Substitutions in a minibinder against an archaeal helix-turn-helix protein

The target is an IclR-type helix-turn-helix domain-containing protein, or possibly one domain of it, from a Candidatus Bathyarchaeota archaeon.

Target sequence: MAKILELLSDGKWHTLEEIQETTKLTKGSIMRVIQFLEEYGFVMSDEEERKIRLDEKVRKFLAQTVTS

Starting minibinder, 91 residues: HVILVIYFRIDLKTGEILEEKVKKAKASSKKAKYLEPIAYGFADLALLIAKKSKKSIKKGKLTNEFKGHTFVITFERNKDGTLDIEIEIEN

The predicted pose of the binder on its target:
């Protein structure tokens, strides 16, 4: 799951094919993770273009830095 | 008030969960089944934040309002290359 979240951390749309090629995960594993992330609101999907990105609030949370 | 506390120990480099424990569970069984998966998501997010942080930062505390709950996430780097993550979920 962390590998997919890391790829999505740029806040941009990514296709399922792009995710598979980058993470080297099986298609089944990727689909299970994406289904989980979508179900619990971590990602948004564009079914027409078959791509996903982080929910904006999740992206902002991930983008923060810890200073102390 | 805190209704669920979940602890993770994660290998900082690989992201492998080495230990997990529910430390407090005052939420109903239905609520806990909904919140526990979300806690796994925030544990992985905290791992990514810790990995991009300077190694000199031993501890971090993060807060997020999500799905009607407050998530208070703390992480601590250990000398053995592991990360302790504690997630406190409030109503």
């Amino acid at each position: 799951m962390a590998k997919i979240l890391e790829l999505l951390s740029d806040g941009k749309w990514h296709t399922l094919e792009e995710i598979q090629e980058t993470t080297k995960l099986t298609k089944g594993s990727i689909m299970r993770v994406i289904q989980f992330l979508e179900e619990y609101g971590f990602v948004m999907s564009d079914e027409e273009e078959r791509k996903i990105r982080l929910d904006e609030k999740v992206r902002k949370f991930l983008a923060q830095t810890v200073t102390s | 008030h805190v209704i669920l506390v979940i602890y993770f120990r994660i290998d900082l480099k690989t992201g492998e969960i080495l230990e997990e424990k529910v430390k407090k569970a005052k939420a109903s069984s239905k609520k806990a089944k909904y919140l526990e998966p979300i806690a796994y998501g925030f544990a992985d997010l905290a791992l990514l934040i810790a990995k991009k942080s300077k190694k000199s930062i031993k501890k971090g505390k993060l807060t997020n309002e999500f799905k009607g709950h407050t998530f208070v996430i703390t992480f601590e780097r250990n000398k053995d290359g592991t990360l302790d993550i504690e997630i406190e979920i409030e109503n």

The site is a largely hydrophobic surface formed by target Met1, Leu5, Phe36, Tyr40, Phe42, Val58, Phe61 and Leu62, beside a C-terminal tail running from Gln64 to Ser68. The binder covers it with its first helix and its third and fourth strands. All structures and outcomes here are computed rather than measured, so real binding may differ.

1. The first mutant combines K31L, D44V, I49K and I73V. Binder Asp44 touches target Met1 and hydrogen-bonds to the Ala2 backbone, Ile49 meets target Phe61 and Leu62, Ile73 meets Phe61, and Lys31 has no steady contact. This is a far better predicted binder and becomes the working design. Val44 adds target Leu5, Lys49 bonds to the target backbone at Leu62 and Gln64, and binder Lys61 now pairs backbone to backbone with Thr67 in the tail. A more hydrophobic position 44 and a secured tail may both help, though no substitution is isolated.

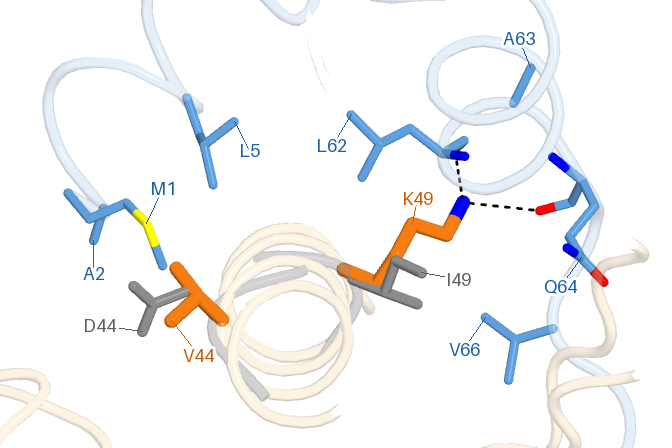
I49K and D44V near target Met1, Leu5, Leu62 and Gln64, with old side chains gray, new ones orange and target residues blue. Here and below, any dashes link polar atoms that lie close in one sampled model; some don't hold up in repeat predictions, and the text doesn't count them.

2. Next come K61E, E65P, F66Y and V73N. In the binder's strands, Lys61 pairs with target Thr67, Glu65 grazes Lys57, Phe66 covers Gly41, Phe42, Lys57 and Val58, and Val73 meets Phe61. The predicted effect is strongly negative. Glu61 keeps the pairing, but Tyr66 trades packing for backbone hydrogen bonds to target Tyr40 and Gly41, and Asn73 loses contact. Lost hydrophobic packing is a likely cause, and proline may also disturb the strand.

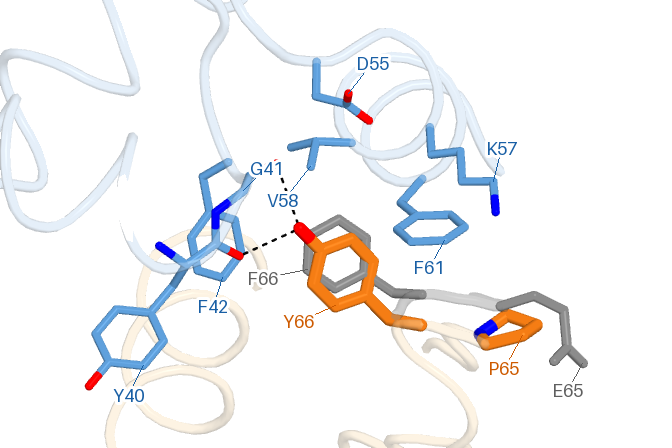
F66Y and E65P beside target Tyr40, Gly41, Phe42 and Lys57.

3. V44Y and F75Y replace the valine on target Met1, Ala2 and Leu5 and the phenylalanine on target Val66. The pair is predicted to be very harmful. Tyr44 loses Leu5 and Tyr75 only brushes Val66, suggesting that at least one position accommodates tyrosine poorly.

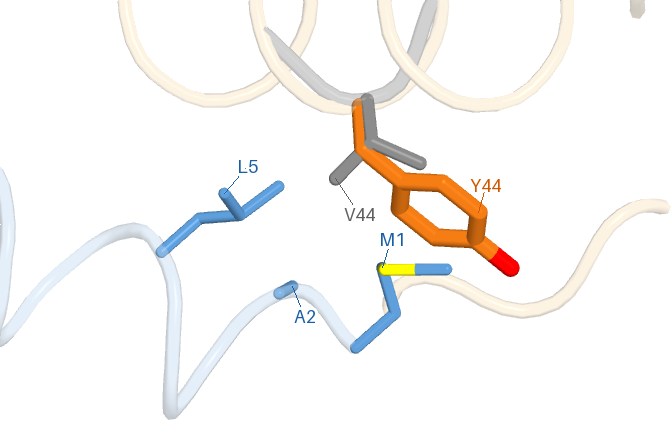
V44Y with target Met1, Ala2 and Leu5.

4. Y34L and F42M remove two aromatic rings, the first lying on target Tyr40, the second on target Phe42 and Phe61. The result is a poorer predicted binder. Leu34 keeps its partner, whereas Met42 loses Phe61 and scarcely reaches Phe42, so the ring at binder position 42 is probably the greater loss.

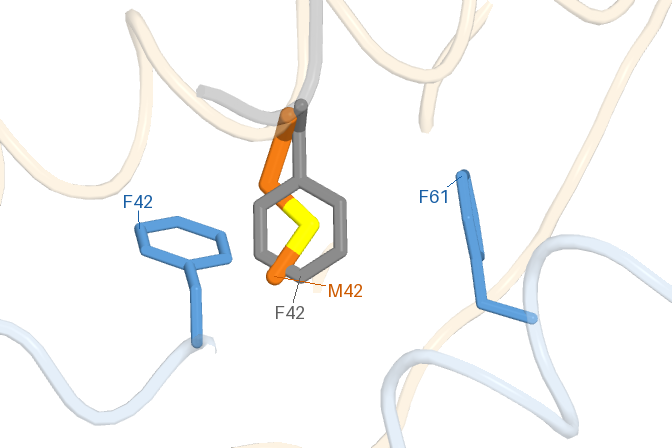
F42M with target Phe42 and Phe61.

5. This mutant carries P37L, G41Q, V44G and E65D. Binder Pro37 rests on target Phe36 and Tyr40, Gly41 skims Met1 and Phe42, Val44 covers Met1, Ala2 and Leu5, and Glu65 grazes Lys57. The combination is predicted to be strongly deleterious. Leu37 keeps its partners and Gln41 packs against target Met1, Phe36 and Phe42, but Gly44 and Asp65 lose contact. Stripping the valine, or crowding position 41, could account for it.

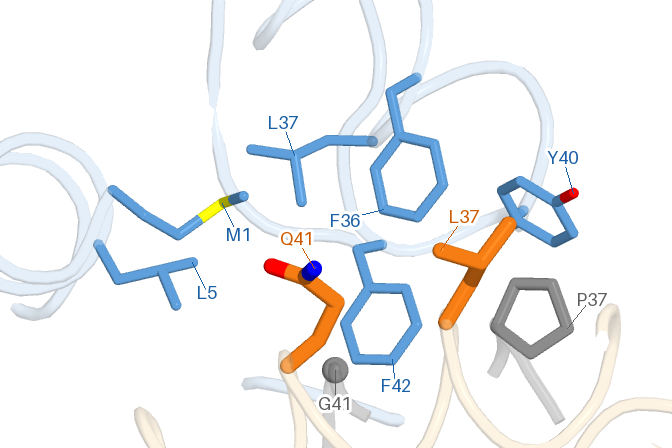
G41Q and P37L near target Met1, Phe36, Tyr40 and Phe42.

6. Y34F and L45F alter the tyrosine on target Tyr40 and the leucine nestled among target Leu5, Phe42, Val58, Phe61 and Leu62. Predicted binding is far poorer. Both new residues keep the same partners, so the contacts explain little; phenylalanine may be too bulky for the central pocket.

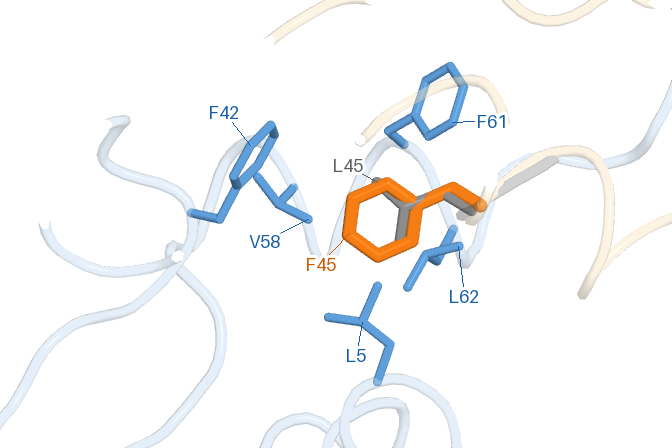
L45F among target Leu5, Phe42, Val58, Phe61 and Leu62.

7. K49M and T63Y change the lysine bonded to the backbone of target Leu62 and Gln64, and a threonine whose own backbone bonds to Gln64. They are predicted to be neutral. Met49 packs against the same two residues, perhaps offsetting the lost hydrogen bonds, and Tyr63 keeps the backbone bond.

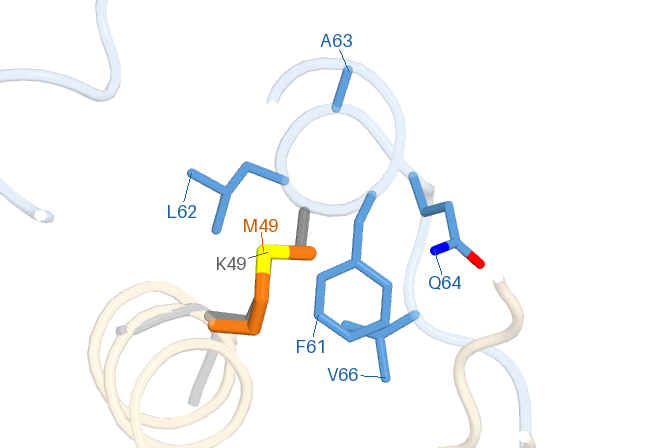
K49M near target Phe61, Leu62 and Gln64.

8. L48R, K61R, F66M and V73L come together. Binder Leu48 lies on target Leu5 and Glu6, Lys61 pairs with Thr67, Phe66 covers the patch around Val58, and Val73 meets Phe61. The predicted effect is severely negative. The binder cannot be placed reliably, so there are no contacts from which to assign a cause.

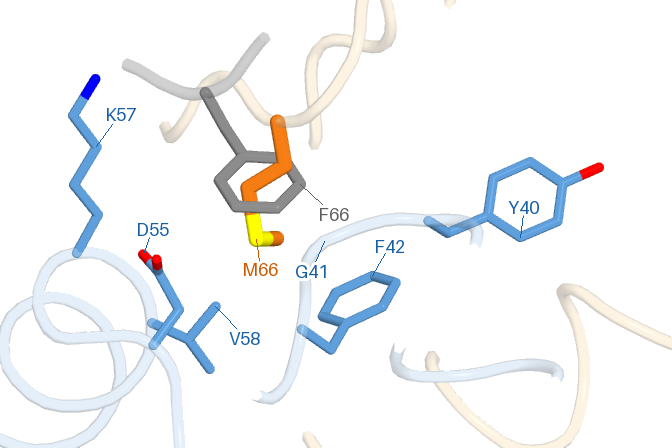
F66M with target Gly41, Phe42, Lys57 and Val58.

9. N64V and H69Y replace an asparagine that touches target Phe61 and bonds to the Lys57 backbone, and a histidine without steady target contact. The pair is predicted to be beneficial and joins the working design. Val64 keeps Phe61 without the hydrogen bond, and Tyr69 stays off the target. No new contact explains the gain, though valine suits both a strand and an aromatic neighbor.

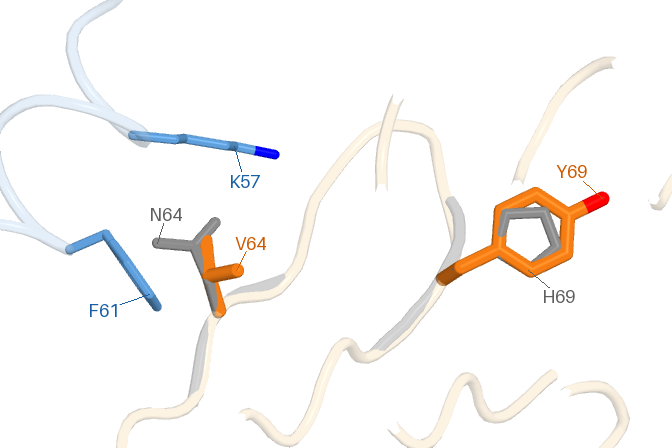
N64V and H69Y with target Lys57 and Phe61.

10. P37K, L48F, K49I and V64M follow. Binder Pro37 touches target Phe36 and Tyr40, Leu48 touches Leu5 and Glu6, Lys49 bonds to Leu62 and Gln64, and Val64 meets Phe61. This is a much poorer predicted binder. Lys37 keeps its partners and Met64 gains some, but Phe48 leaves Leu5, Ile49 packs without hydrogen bonding, and the pairing with target Thr67 disappears. The starting design also has Ile49 and lacks that pairing, hinting that isoleucine here disfavors it.

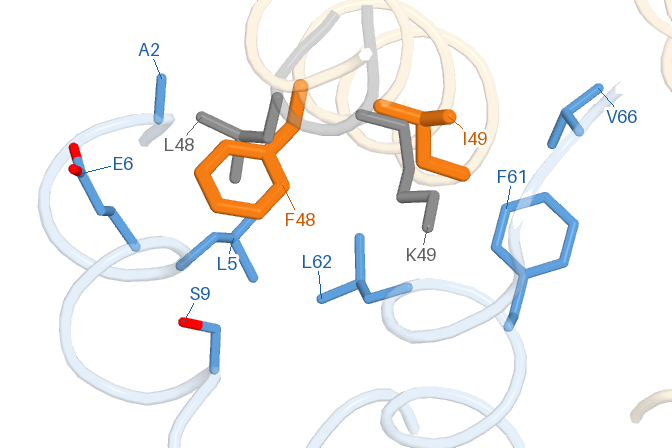
K49I and L48F near target Leu5, Glu6, Ser9, Phe61 and Leu62.

11. G41N and L45V alter the glycine skimming target Met1 and Phe42 and the leucine in the central pocket. They are predicted to be very harmful. Asn41 packs against target Met1, Phe36 and Phe42, while Val45 loses Leu5, Phe42 and Val58. Valine is probably too short, although a side chain at 41 may also cost something.

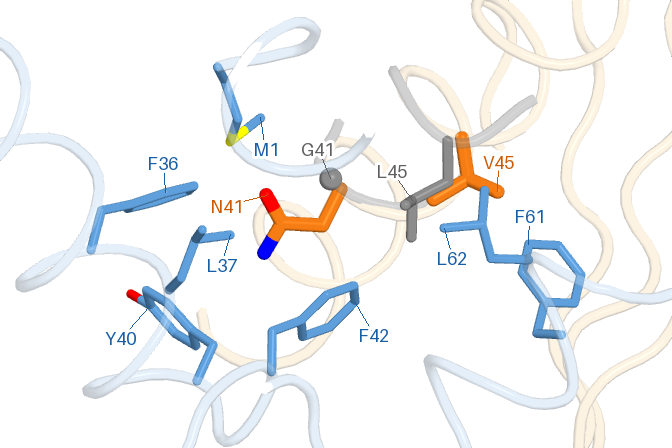
L45V and G41N near target Met1, Phe36, Phe42, Phe61 and Leu62.

12. This mutant has P37N, V44T, T63K and E65D. Binder Pro37 sits on target Phe36 and Tyr40 and Val44 on Met1, Ala2 and Leu5, while Thr63 bonds to Gln64 and Glu65 grazes Lys57. Predicted binding is essentially unchanged. All these contacts persist, and Asn37 adds a hydrogen bond to target Tyr40. Threonine has valine's branched shape, so fit may matter more than strict hydrophobicity at 44.

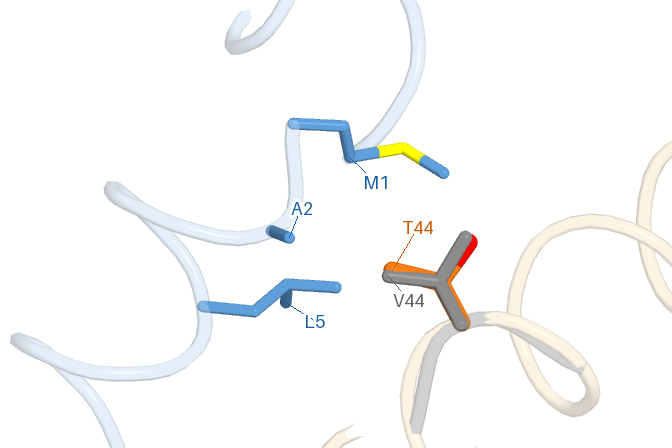
V44T with target Met1, Ala2 and Leu5.

13. Y34F accompanies K59T, G60L and L62F. Binder Tyr34 lies on target Tyr40, Lys59 and Gly60 brush the tail, and binder Leu62 meets target Phe61, Gln64 and Val66. The set is predicted to be strongly deleterious. Leu60 picks up Val66 as Phe62 loses it, and the strand's backbone bonds to target Thr67 and Gln64 vanish. The added bulk plausibly displaces the tail, although Y34F, also in mutant 6, may contribute.

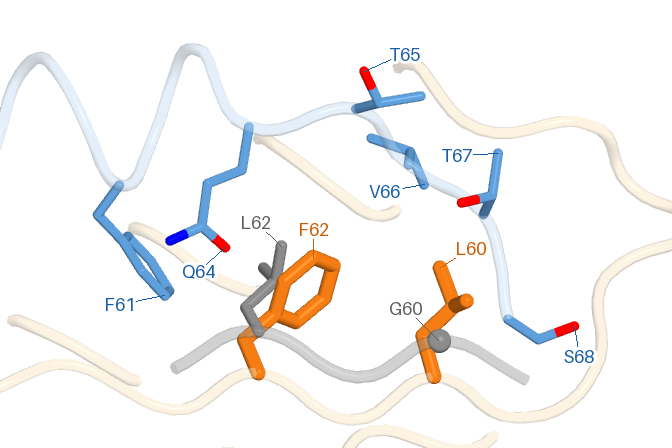
L62F and G60L beside target Phe61, Gln64, Val66 and Thr67.

14. P37N and T63K now appear alone, replacing the proline on target Phe36 and Tyr40 and the threonine bonded to target Gln64. They are predicted to be harmless, with no gain either. Asn37 again bonds to Tyr40, and Lys63 keeps the Gln64 bond, presumably because it needs only the binder's backbone.

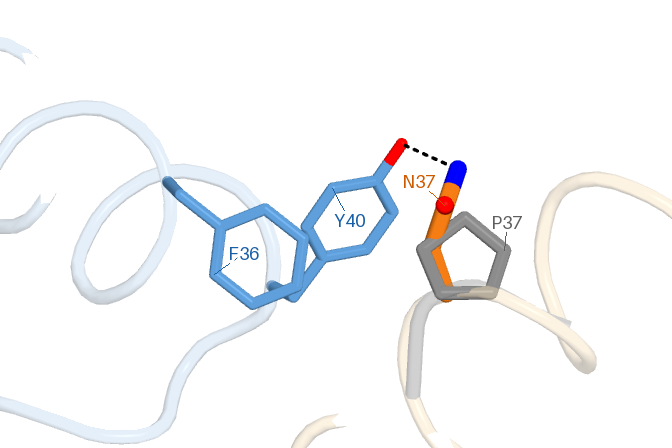
P37N with target Phe36 and Tyr40.

15. L48V and S53L change the leucine on target Leu5 and Glu6 and a loop serine with no lasting contact. The predicted effect is neutral. Val48 keeps both partners, Leu53 reaches target Val66, binder Lys51 forms a salt bridge with Glu6, and binder Lys52 bonds to target Ser9. These additions may be too exposed to count for much.

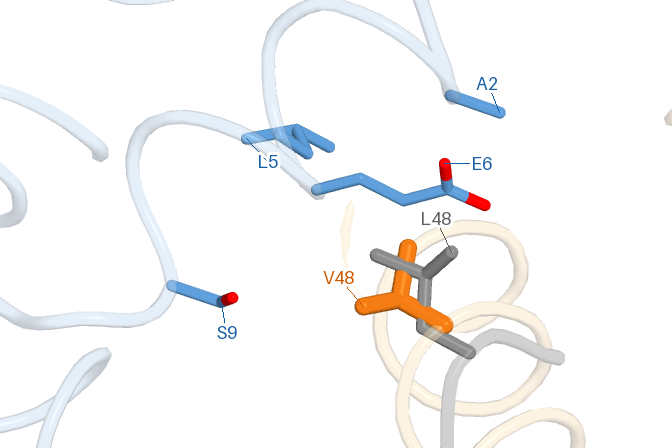
L48V near target Leu5, Glu6 and Ser9.

16. Y7F, at a strand position off the interface, is paired with L48V, again shortening the leucine on target Leu5 and Glu6. Predicted binding stays about the same. Val48 keeps only Glu6, suggesting that its Leu5 contact is dispensable.

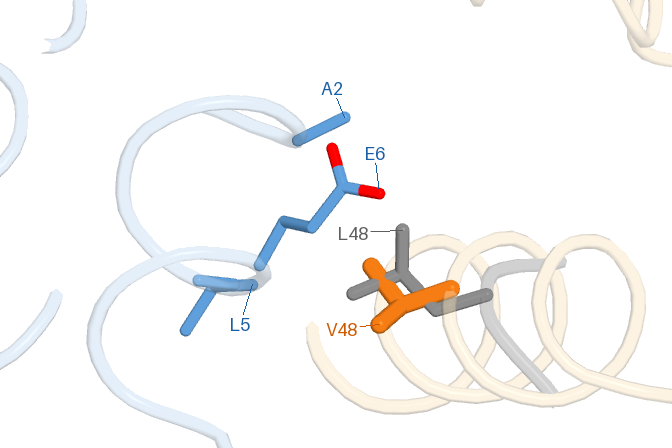
L48V near target Ala2, Leu5 and Glu6.

The best design overall is mutant 9, carrying K31L, D44V, I49K, N64V, H69Y and I73V. It is a far better predicted binder than the start, with a confidently modelled interface.

Final sequence: HVILVIYFRIDLKTGEILEEKVKKAKASSKLAKYLEPIAYGFAVLALLKAKKSKKSIKKGKLTVEFKGYTFVVTFERNKDGTLDIEIEIEN

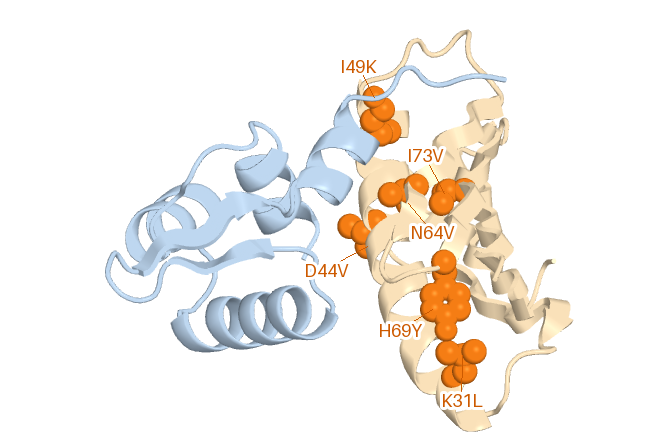
The final complex, with the target pale blue, the binder pale orange and side chains that differ from the start as orange spheres.

The predictions favor a closely fitted hydrophobic center, with binder Leu45 in the pocket, Phe42 and Phe66 nearby, and Val64 and Val73 against target Phe61. Binder position 44 suits a small branched residue, valine or threonine. They also favor holding the target's tail through the backbone of binder residues 61 and 63, with lysine or methionine at 49 and with Gly60, Leu62 and Phe75 retained. Binder positions 37, 48 and 63 allow some variation, though extra peripheral contacts bring no predicted gain.

Because the substitutions come in groups, the cautions are inferences. On the binder, the predictions argue against resizing Leu45, putting glycine or tyrosine at 44, enlarging Gly41 or Gly60, removing the ring at 42, and adding polar groups at 66, 73 or 75.